# Side-chain swaps in a minibinder against chitooligosaccharide deacetylase

The target was chitooligosaccharide deacetylase from Alphaproteobacteria.

Target sequence: MTRAVGIIFHGIGTPKRDVEADEVPYWLSIEKFQAALDQITNGSSGIEYVVTFDDGNSSDYEIALPELIARGLHASFFVLSGRIGVPGFLDATQIRALRDAGMTIGSHGVSHRAWSELDGEELWEELSESREVLEEICGQPVTEAGIPFGKYTARVLRQLRHAGYTAAYTSDTGSMDREAFLRPRTSLTCDMSIESLMSVLSGPPRTIRRQIGMARRRWLP

Starting binder sequence: SMTPEEKFARMEEIFAAAQDGSSSPEDSELFERAMNLGDDEAFSAFAARNPELRRLLDDYDDDDDQ

In silico complex, binder last:
């Protein structure tokens, strides 16, 4: 078992599109993003990080990729297949550039729906269609998924495995085993102080409340 | 009837005993596969072996998180 701390970034800098009110907290300044990457690069001995990006914002290519390359960091990018080429989101050329730079491309579904709320046909479409579109663009298997909103049930996890995914990234905070199917992550937000950001990056143990929450999500059909 | 704090403490005891192996080696193996490896069958088996946990999970109220 290899312990790691999973981090979720969303948007960086000034959005090149309208953002929903509930997205605003997840858009980091460039300066805060750079500070987070510096801590990830120079972090405590024995802590490994898994860096991920949700939504497929164009800042993934325009800002994050150069910063990752400069630090020798790898990341996974969970892309919404229904937003590819929409202004402010990644286009197919940019997705291929991320792949060519050694980054992992994963699915965030088609249209950012809460998977726990979908019926089986709607859920299957989000999982299988998004995978097919991304595989066509990348020319290689897409086996990782980031769960929108962190909203999953036992059925969602079963359908992810059935669709051929080998890893599901959640928002349950705490540490992960990098070799497990279920991979908890923590979102960074624009209103975090530097102290709060460093606390997340120190890898605090998942609280018992979070363990109970994870059990509840997996208890639900 | 249990208070929210008592429900939480009881679930904590069940999880801790499974994690450290004090409840049984079988529960510890199922807990690891269920909680760290995402194994759906292991989670179902763990819950089946822990009827008190099932009742506590059924009775859990989102308001108890306050």
């Amino acid at each position: 078992m290899t312990r790691a701390v999973g981090i979720i970034f969303h948007g960086i800098g000034t959005p090149k599109r309208d953002v929903e009110a509930d997205e605003v907290p997840y858009w980091l300044s460039i300066e805060k993003f750079q500070a987070a990457l510096d801590q990830i690069t120079n972090g405590s001995s024995g802590i490994e990080y898994v860096v991920t990006f949700d939504d497929g914002n164009s800042s993934d290519y325009e800002i994050a990729l150069p910063e990752l390359i400069a630090r020798g960091l790898h990341a996974s990018f969970f892309v919404l297949s229904g937003r590819i080429g929409v202004p402010g989101f990644l286009d197919a050329t940019q997705i291929r550039a991320l792949r060519d730079a050694g980054m992992t491309i994963g699915s965030h579904g088609v249209s950012h729906r809460a998977w726990s709320e979908l019926d089986g046909e709607e859920l299957w479409e989000e999982l299988s269609e998004s995978r097919e579109v991304l595989e066509e663009i990348c020319g290689q298997p897409v086996t990782e998924a980031g769960i929108p909103f962190g909203k999953y049930t036992a059925r969602v996890l079963r359908q992810l495995r059935h669709a051929g995914y080998t890893a599901a990234y959640t928002s349950d905070t705490g540490s992960m085993d990098r070799e497990a199917f279920l991979r908890p992550r923590t979102s960074l937000t624009c209103d975090m102080s530097i102290e709060s950001l460093m606390s997340v990056l120190s890898g605090p143990p998942r609280t018992i409340r979070r363990q109970i929450g994870m059990a509840r999500r997996r208890w639900l059909p | 009837s249990m208070t929210p704090e008592e429900k939480f403490a009881r679930m904590e005891e069940i999880f801790a005993a499974a994690q450290d192996g004090s409840s049984s080696p079988e529960d510890s193996e199922l807990f690891e596969r269920a909680m760290n490896l995402g194994d759906d069958e292991a989670f179902s088996a763990f819950a089946a072996r822990n009827p008190e946990l099932r009742r506590l999970l059924d009775d859990y109220d989102d308001d108890d998180d306050q």

All structures, and the effect of every swap, were computed predictions rather than measurements.

## D62P

Binder D62, in the C-terminal loop, lay against target R216 and formed a salt bridge with it. Swapping it for proline was predicted to be beneficial.

P62 still rested on R216 and, in place of the salt bridge, made a backbone hydrogen bond to target R217. Binder L57 gained a backbone bond to target R216, and binder D63 and D65 reached target K151 and R209, respectively, although binder D58 lost its bond to target W219. Proline restricts the backbone, which may have settled the tail against the target. This variant became the template.

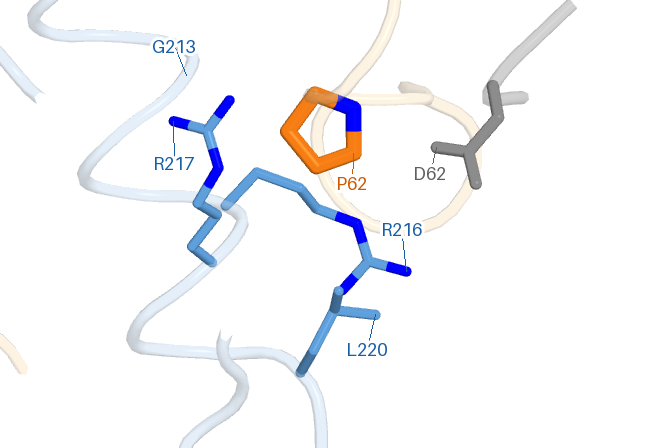
D62P near target G213, R216, R217 and L220, with the old binder laid onto the new pose (old side chain gray, new one orange, target residues blue). Dashes in these pictures mark polar contacts in a single prediction; a bond that most other predictions lack is treated as absent in the text.

## M11L+M35Y

Binder M11, in helix 1, touched target I212. In helix 2, binder M35 fitted against target Q211, M214 and A215, with a backbone hydrogen bond to R206. The pair was predicted to be deleterious.

L11 kept its contact and Y35 kept the backbone bond, but the tyrosine packed only against A215. Binder N36 gained a bond to target R206, while binder D63 left target K151. Poorer packing at position 35 was a plausible cause, though this variant could not separate the swaps. Neither was kept.

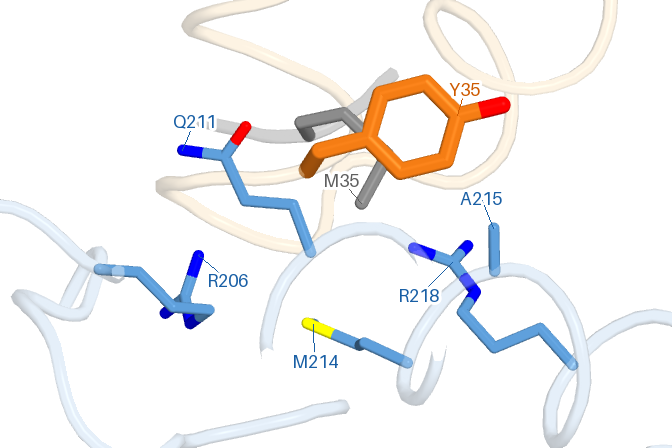
M35Y with target R206, Q211, M214, A215 and R218.

## L37R+D58A

Binder L37, in the loop after helix 2, leaned on target M1, and binder D58, in helix 4, only grazed target R216. Together the swaps were predicted to be strongly beneficial.

R37 merely brushed target D177 and A180, and A58 made slight contact with target R216 and L220. Binder Q66 newly lay against target R217. These contacts did not explain so large a gain, although an arginine near acidic D177 might have helped electrostatically. Both swaps entered the template alongside D62P.

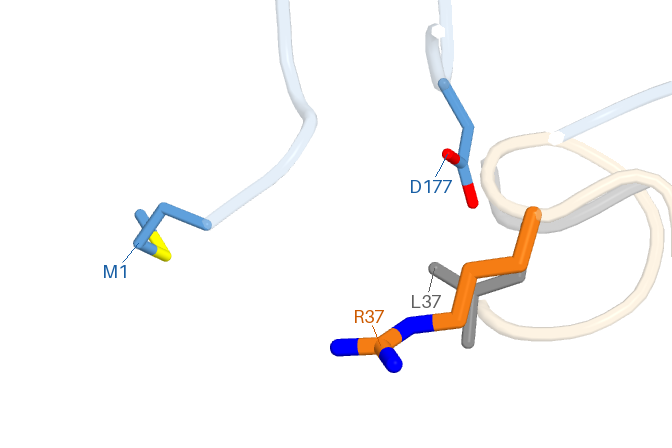
L37R with target M1 and D177.

## Q66E

The binder's last residue, Q66, hydrogen-bonded to the backbone of target G150 and rested on target R217. Glutamate here was predicted to be deleterious.

E66 traded those contacts for a salt bridge with target R210. Binder P62 and D65 lost their backbone bonds to target R217 and R210, respectively, and binder D64 lost its salt bridge with target R209. Glutamate lacks the hydrogen-bond donor of glutamine's amide, and its new pairing probably pulled the tail out of place. The template kept Q66.

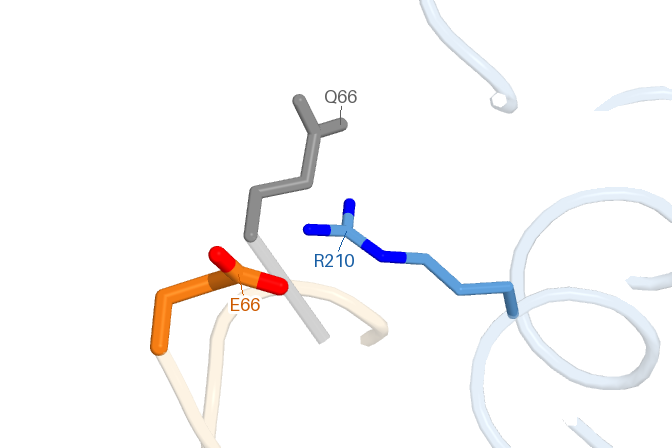
Q66E with target R210, the old binder laid onto the new pose.

## S44R

Binder S44, in helix 3, had no lasting contact with the target. The swap was predicted to be neutral.

R44 found no steady partner either, which suggested that the position lay outside the interface. A salt bridge between binder D65 and target R210 disappeared at no evident cost. The template was unchanged.

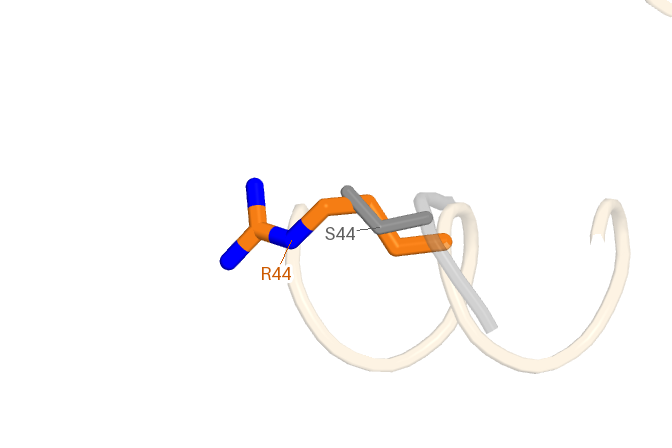
S44R, with no target residue near enough to draw.

## M35Y

This variant changed only binder M35, whose side chain lay across target Q211, M214 and A215. On its own, the tyrosine was predicted to be strongly deleterious.

Y35 again preserved the backbone bond to target R206 and the contact with A215, but gave up Q211 and M214. A flexible methionine could probably follow this face of the target helix in a way that a broad, rigid ring could not. The result also made M35Y the likelier liability in M11L+M35Y. M35 stayed.

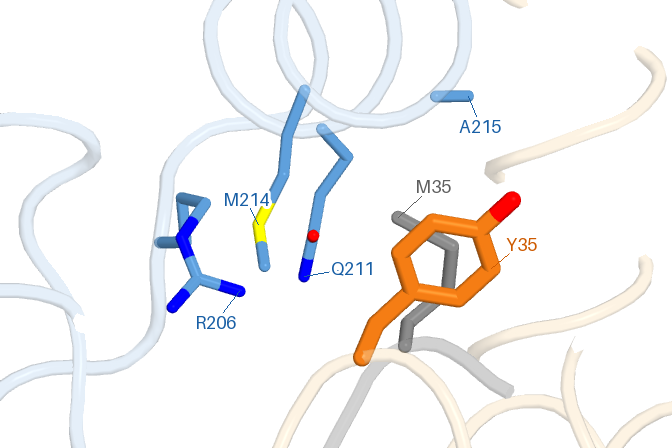
M35Y with target R206, Q211, M214 and A215.

## P25A+Y60R

Binder P25, in helix 2, had no steady target partner. Binder Y60, in the C-terminal loop, lay against target I212 and R216 and made a backbone bond to the latter. The variant was predicted to be strongly deleterious and was dropped.

A25 remained out of contact, while R60 left both of tyrosine's partners for target L220. Binder D64 gained a salt bridge with R216, but binder F15 came off target I208, and binder M35 off target M214 and A215. Replacing an aromatic ring with a positive charge beside R216 probably disturbed the fit, though an effect of P25A on the fold could not be excluded.

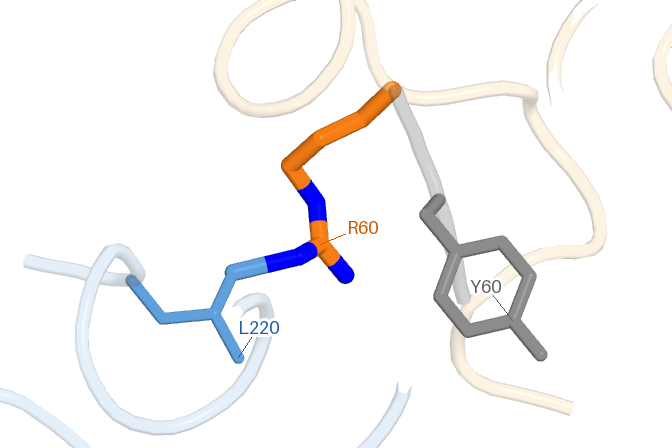
Y60R with target L220, the old binder laid onto the new pose.

## M35Q+D63L

Binder M35 covered target Q211, M214 and A215, and binder D63, in the tail, touched target K151. This combination was predicted to be strongly deleterious.

Q35 kept the backbone bond to target R206, stayed against Q211 and bonded to its backbone, but no longer packed with M214 or A215. L63 had no stable contact. The salt bridges from binder D64 and D65 to target R209 and R210 also vanished. Added polarity at a nonpolar patch and the loss of an acid near lysine may both have contributed. Neither swap was retained.

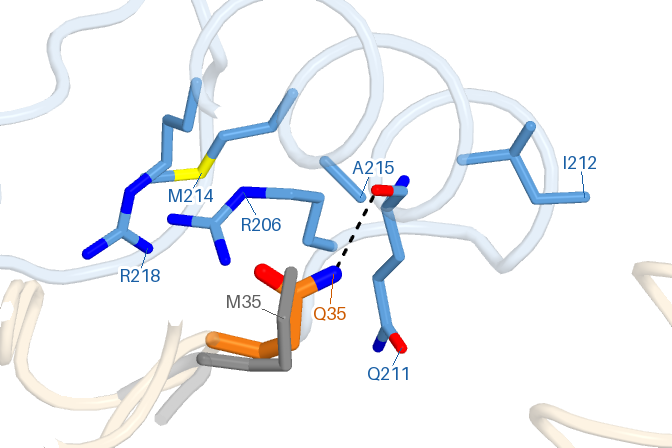
M35Q with target R206, Q211, I212, M214, A215 and R218.

## M11K+F43L

Binder M11 sat on target I212, while binder F43, in helix 3, only skimmed target R218 and W219 in this template. The two swaps were predicted to be strongly deleterious.

K11 still reached I212, and L43 lay against R218. Elsewhere, packing was lost between binder L57, Y60 and P62 and target A215, I212 and R216, respectively. A charge beside nonpolar I212, a smaller side chain at 43, or both may have shifted the binder's seating. The template stood.

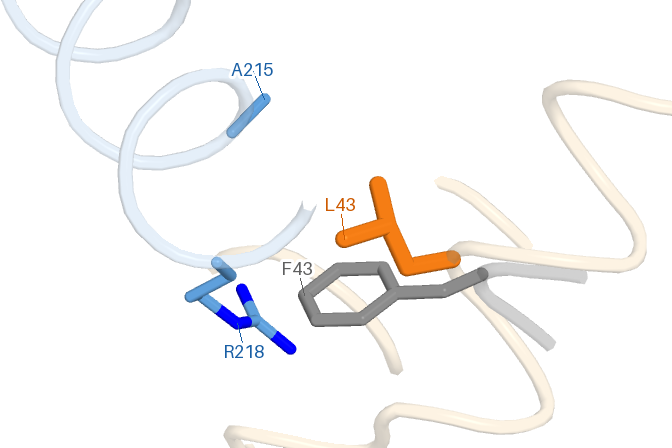
F43L with target A215 and R218.

## E32K+D64F

Both binder acids formed salt bridges, E32 in helix 2 with target R3 and D64 in the tail with target R209. Replacing them was predicted to be strongly deleterious.

K32 had no consistent partner, and F64 met R209 through packing and a backbone bond. Binder Y60 also left target I212, and binder Q66 left target R217. The lost charge pairing was the likely cost, perhaps worsened by repulsion between K32 and R3. Both acids stayed in the template.

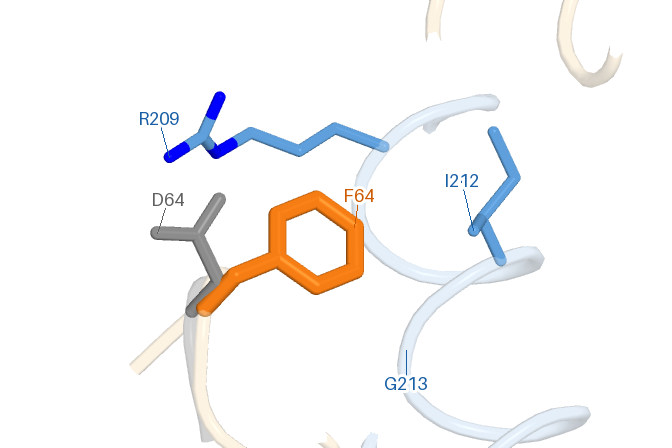
D64F with target R209, I212 and G213.

## A34E+R37F

Binder A34, in helix 2, lightly touched target R218, and binder R37 was just within reach of target D177 and A180. The pair was predicted to be strongly deleterious.

The variant could not be placed reliably on the target, so its contacts offered no explanation. Glutamate may have crowded a site suited to alanine, or phenylalanine may have been a poor neighbor for D177, but both ideas were speculative. The swaps were discarded.

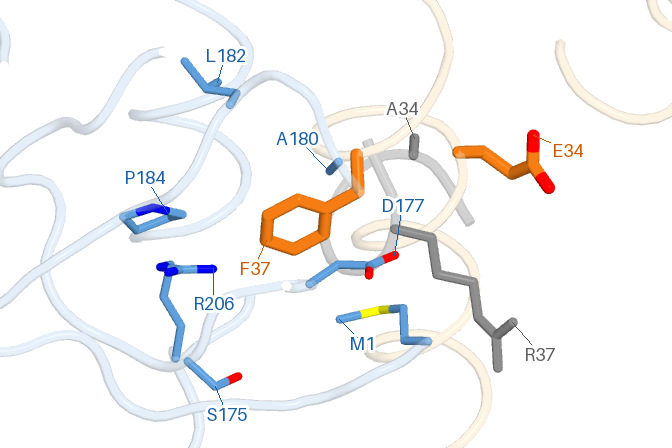
A34E+R37F with target M1, S175, D177, A180, L182, P184 and R206.

## A16Q+L57M

Binder A16, in helix 1, grazed target I208. In helix 4, binder L57 lay against target A215 and R216, with a backbone bond to R216. These swaps were predicted to be beneficial.

Q16 remained marginal, whereas M57 kept all of leucine's contacts and extended to target W219. Binder N36 also gained hydrogen bonds to target R206 and Q211. Methionine's longer reach and the favorable packing of sulfur on aromatic rings offered a plausible reason, although neither swap was tested alone. Both joined the template.

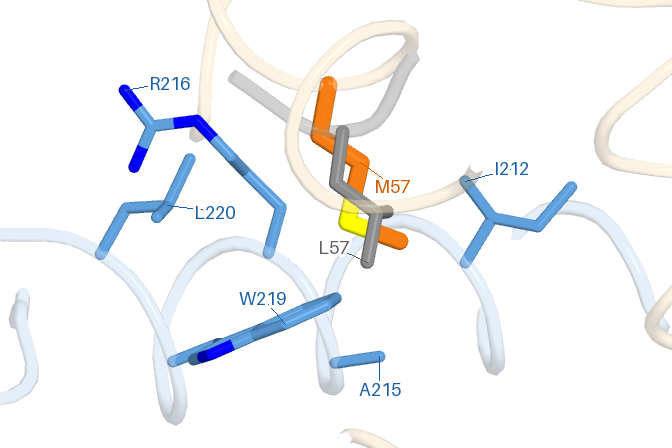
L57M with target I212, A215, R216, W219 and L220.

## F43K+D65Q

Binder F43 now nestled against target A215, R218 and W219. In the tail, binder D65 lay along target R209 and R210, made backbone bonds to both, and formed a salt bridge with target R217. The variant was predicted to be strongly deleterious.

No dependable pose emerged from which to read new contacts. On chemical grounds, lysine would have put a positive charge beside R218, and glutamine would have removed the negative charge facing R217. Either could have mattered, and neither was kept.

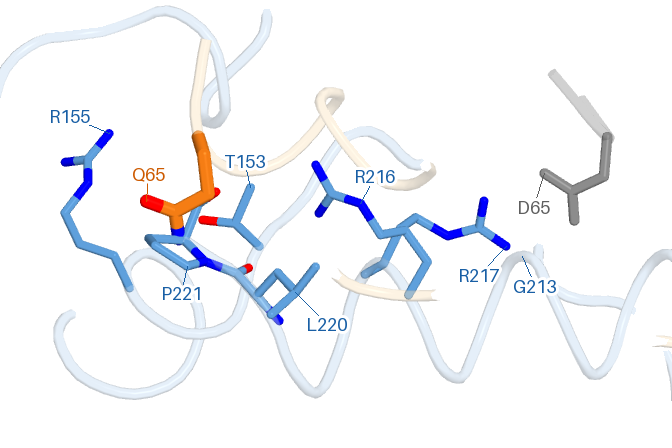
D65Q with target T153, R155, G213, R216, R217, L220 and P221, the variant laid onto the earlier design's pose.

## A34G+N50L

Binder A34 made a backbone hydrogen bond to target R218, and binder N50, in the loop after helix 3, brushed target W219. Changing both was predicted to be deleterious.

G34 preserved the bond, while L50 had no lasting contact. Binder Q19 and A58 picked up target I208 and R216, but binder N36, L53 and D63 lost their interactions with target R206, W219 and K151, respectively. Glycine may have loosened helix 2, or leucine may have altered the loop leading into helix 4. The template was left as it was.

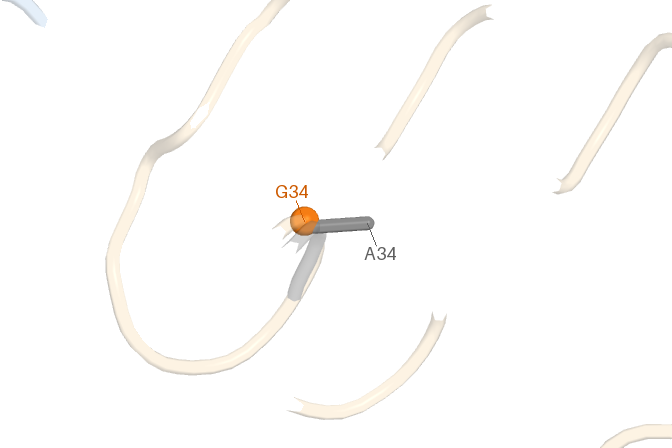
A34G, with no target residue close enough to show.

## F8D+D40W

Binder F8, in helix 1, rested on target R209 and I212. Binder D40, in helix 3, formed salt bridges with target R161 and R218. The combined effect was predicted to be strongly deleterious.

D8 paired with target R216 instead, and W40 lay on target R218 and W219 without the salt bridges. Other contacts rearranged, with binder A34 losing its bond to R218 and binder M35 leaving target A215. The new interactions apparently could not replace aromatic packing at one site and charge pairing at the other. F8 and D40 were retained.

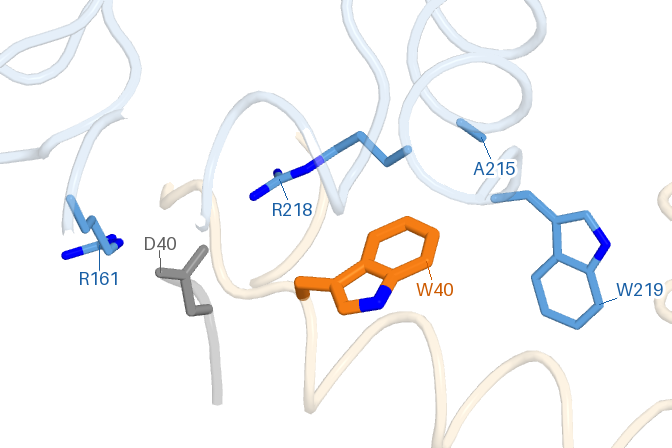
D40W with target R161, A215, R218 and W219.

## F43N

This swap alone removed the binder ring that lay against target A215, R218 and W219. It was predicted to be strongly deleterious.

N43 still touched A215 and R218 and bonded to the backbone of A215, but it did not reach W219. Binder E32 lost its salt bridge with target R3, and binder N36 its bonds to target R206 and Q211. A small polar amide seemed a poor substitute for a broad aromatic surface, consistent with the variants carrying leucine or lysine here. F43 stayed.

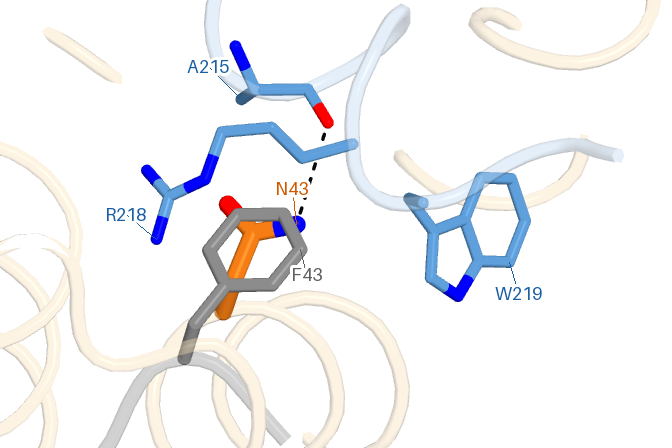
F43N with target A215, R218 and W219.

## N36E+R37H

Binder N36, at the end of helix 2, hydrogen-bonded to target R206 and Q211, while binder R37 sat near the like charge of target R3. The pair was predicted to be neutral.

E36 formed a salt bridge with R206 and a hydrogen bond to target S175, and H37 bonded to target D177. However, binder E32 lost target R3, binder F43 came off target R218, and binder D64 lost its backbone bond to target R209. Gains and losses appeared to cancel, and the swaps were not carried forward.

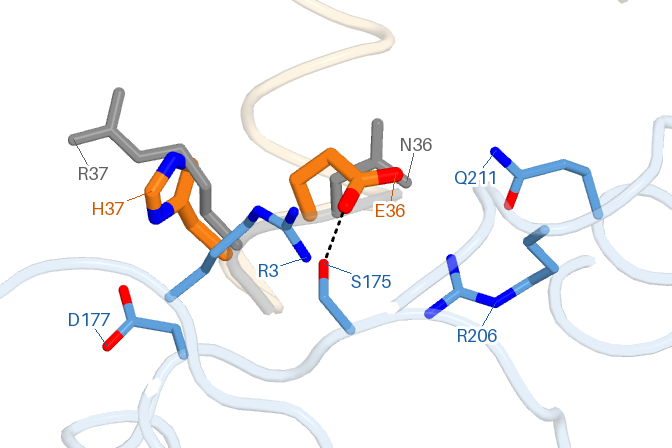
N36E+R37H with target R3, S175, D177, R206 and Q211.

## A16Q+L37R+L57M+D58A+D62P

The best design carried these swaps, which together were predicted to be strongly beneficial relative to the start. Its interface was modelled with confidence.

Final binder sequence: SMTPEEKFARMEEIFQAAQDGSSSPEDSELFERAMNRGDDEAFSAFAARNPELRRLMADYDPDDDQ

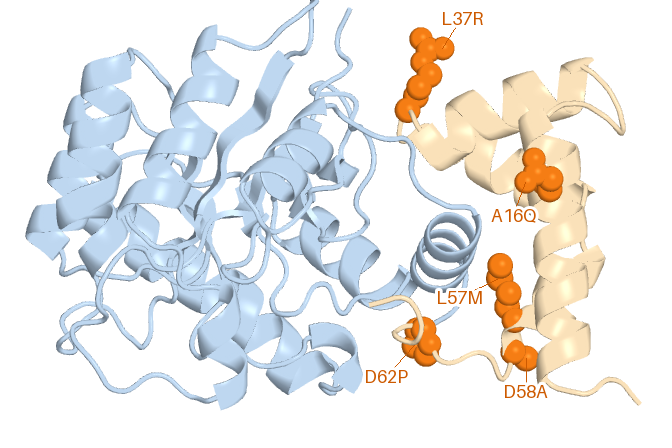
The whole final complex, with the target pale blue, the binder pale orange and the side chains that differ from the start as orange spheres.

## What the predictions favored

The predictions favored a binder that covered the target helix from I208 to W219 with aromatic and flexible nonpolar side chains. Binder F8, M11, F15 and Y60 gathered around target I212, while binder F43 and M57 spanned target A215 and W219. Single swaps gave the clearest support for methionine at binder position 35, phenylalanine at 43, proline at 62 and glutamine at 66. Binder R37 with A58, and Q16 with M57, were supported only as pairs.

Around that core, the favored designs placed acids opposite target arginines: binder E32 at R3, D40 at R161 and R218, D64 at R209 and D65 at R217. Extra salt bridges did not guarantee a gain, as Q66E and N36E+R37H showed. The clearest changes to avoid were tyrosine at binder position 35, a small polar residue at 43 and glutamate at 66. Paired swaps also argued, less directly, against removing those acids, replacing binder A34, or putting charges at the binder's packing positions 8, 11, 43 and 60.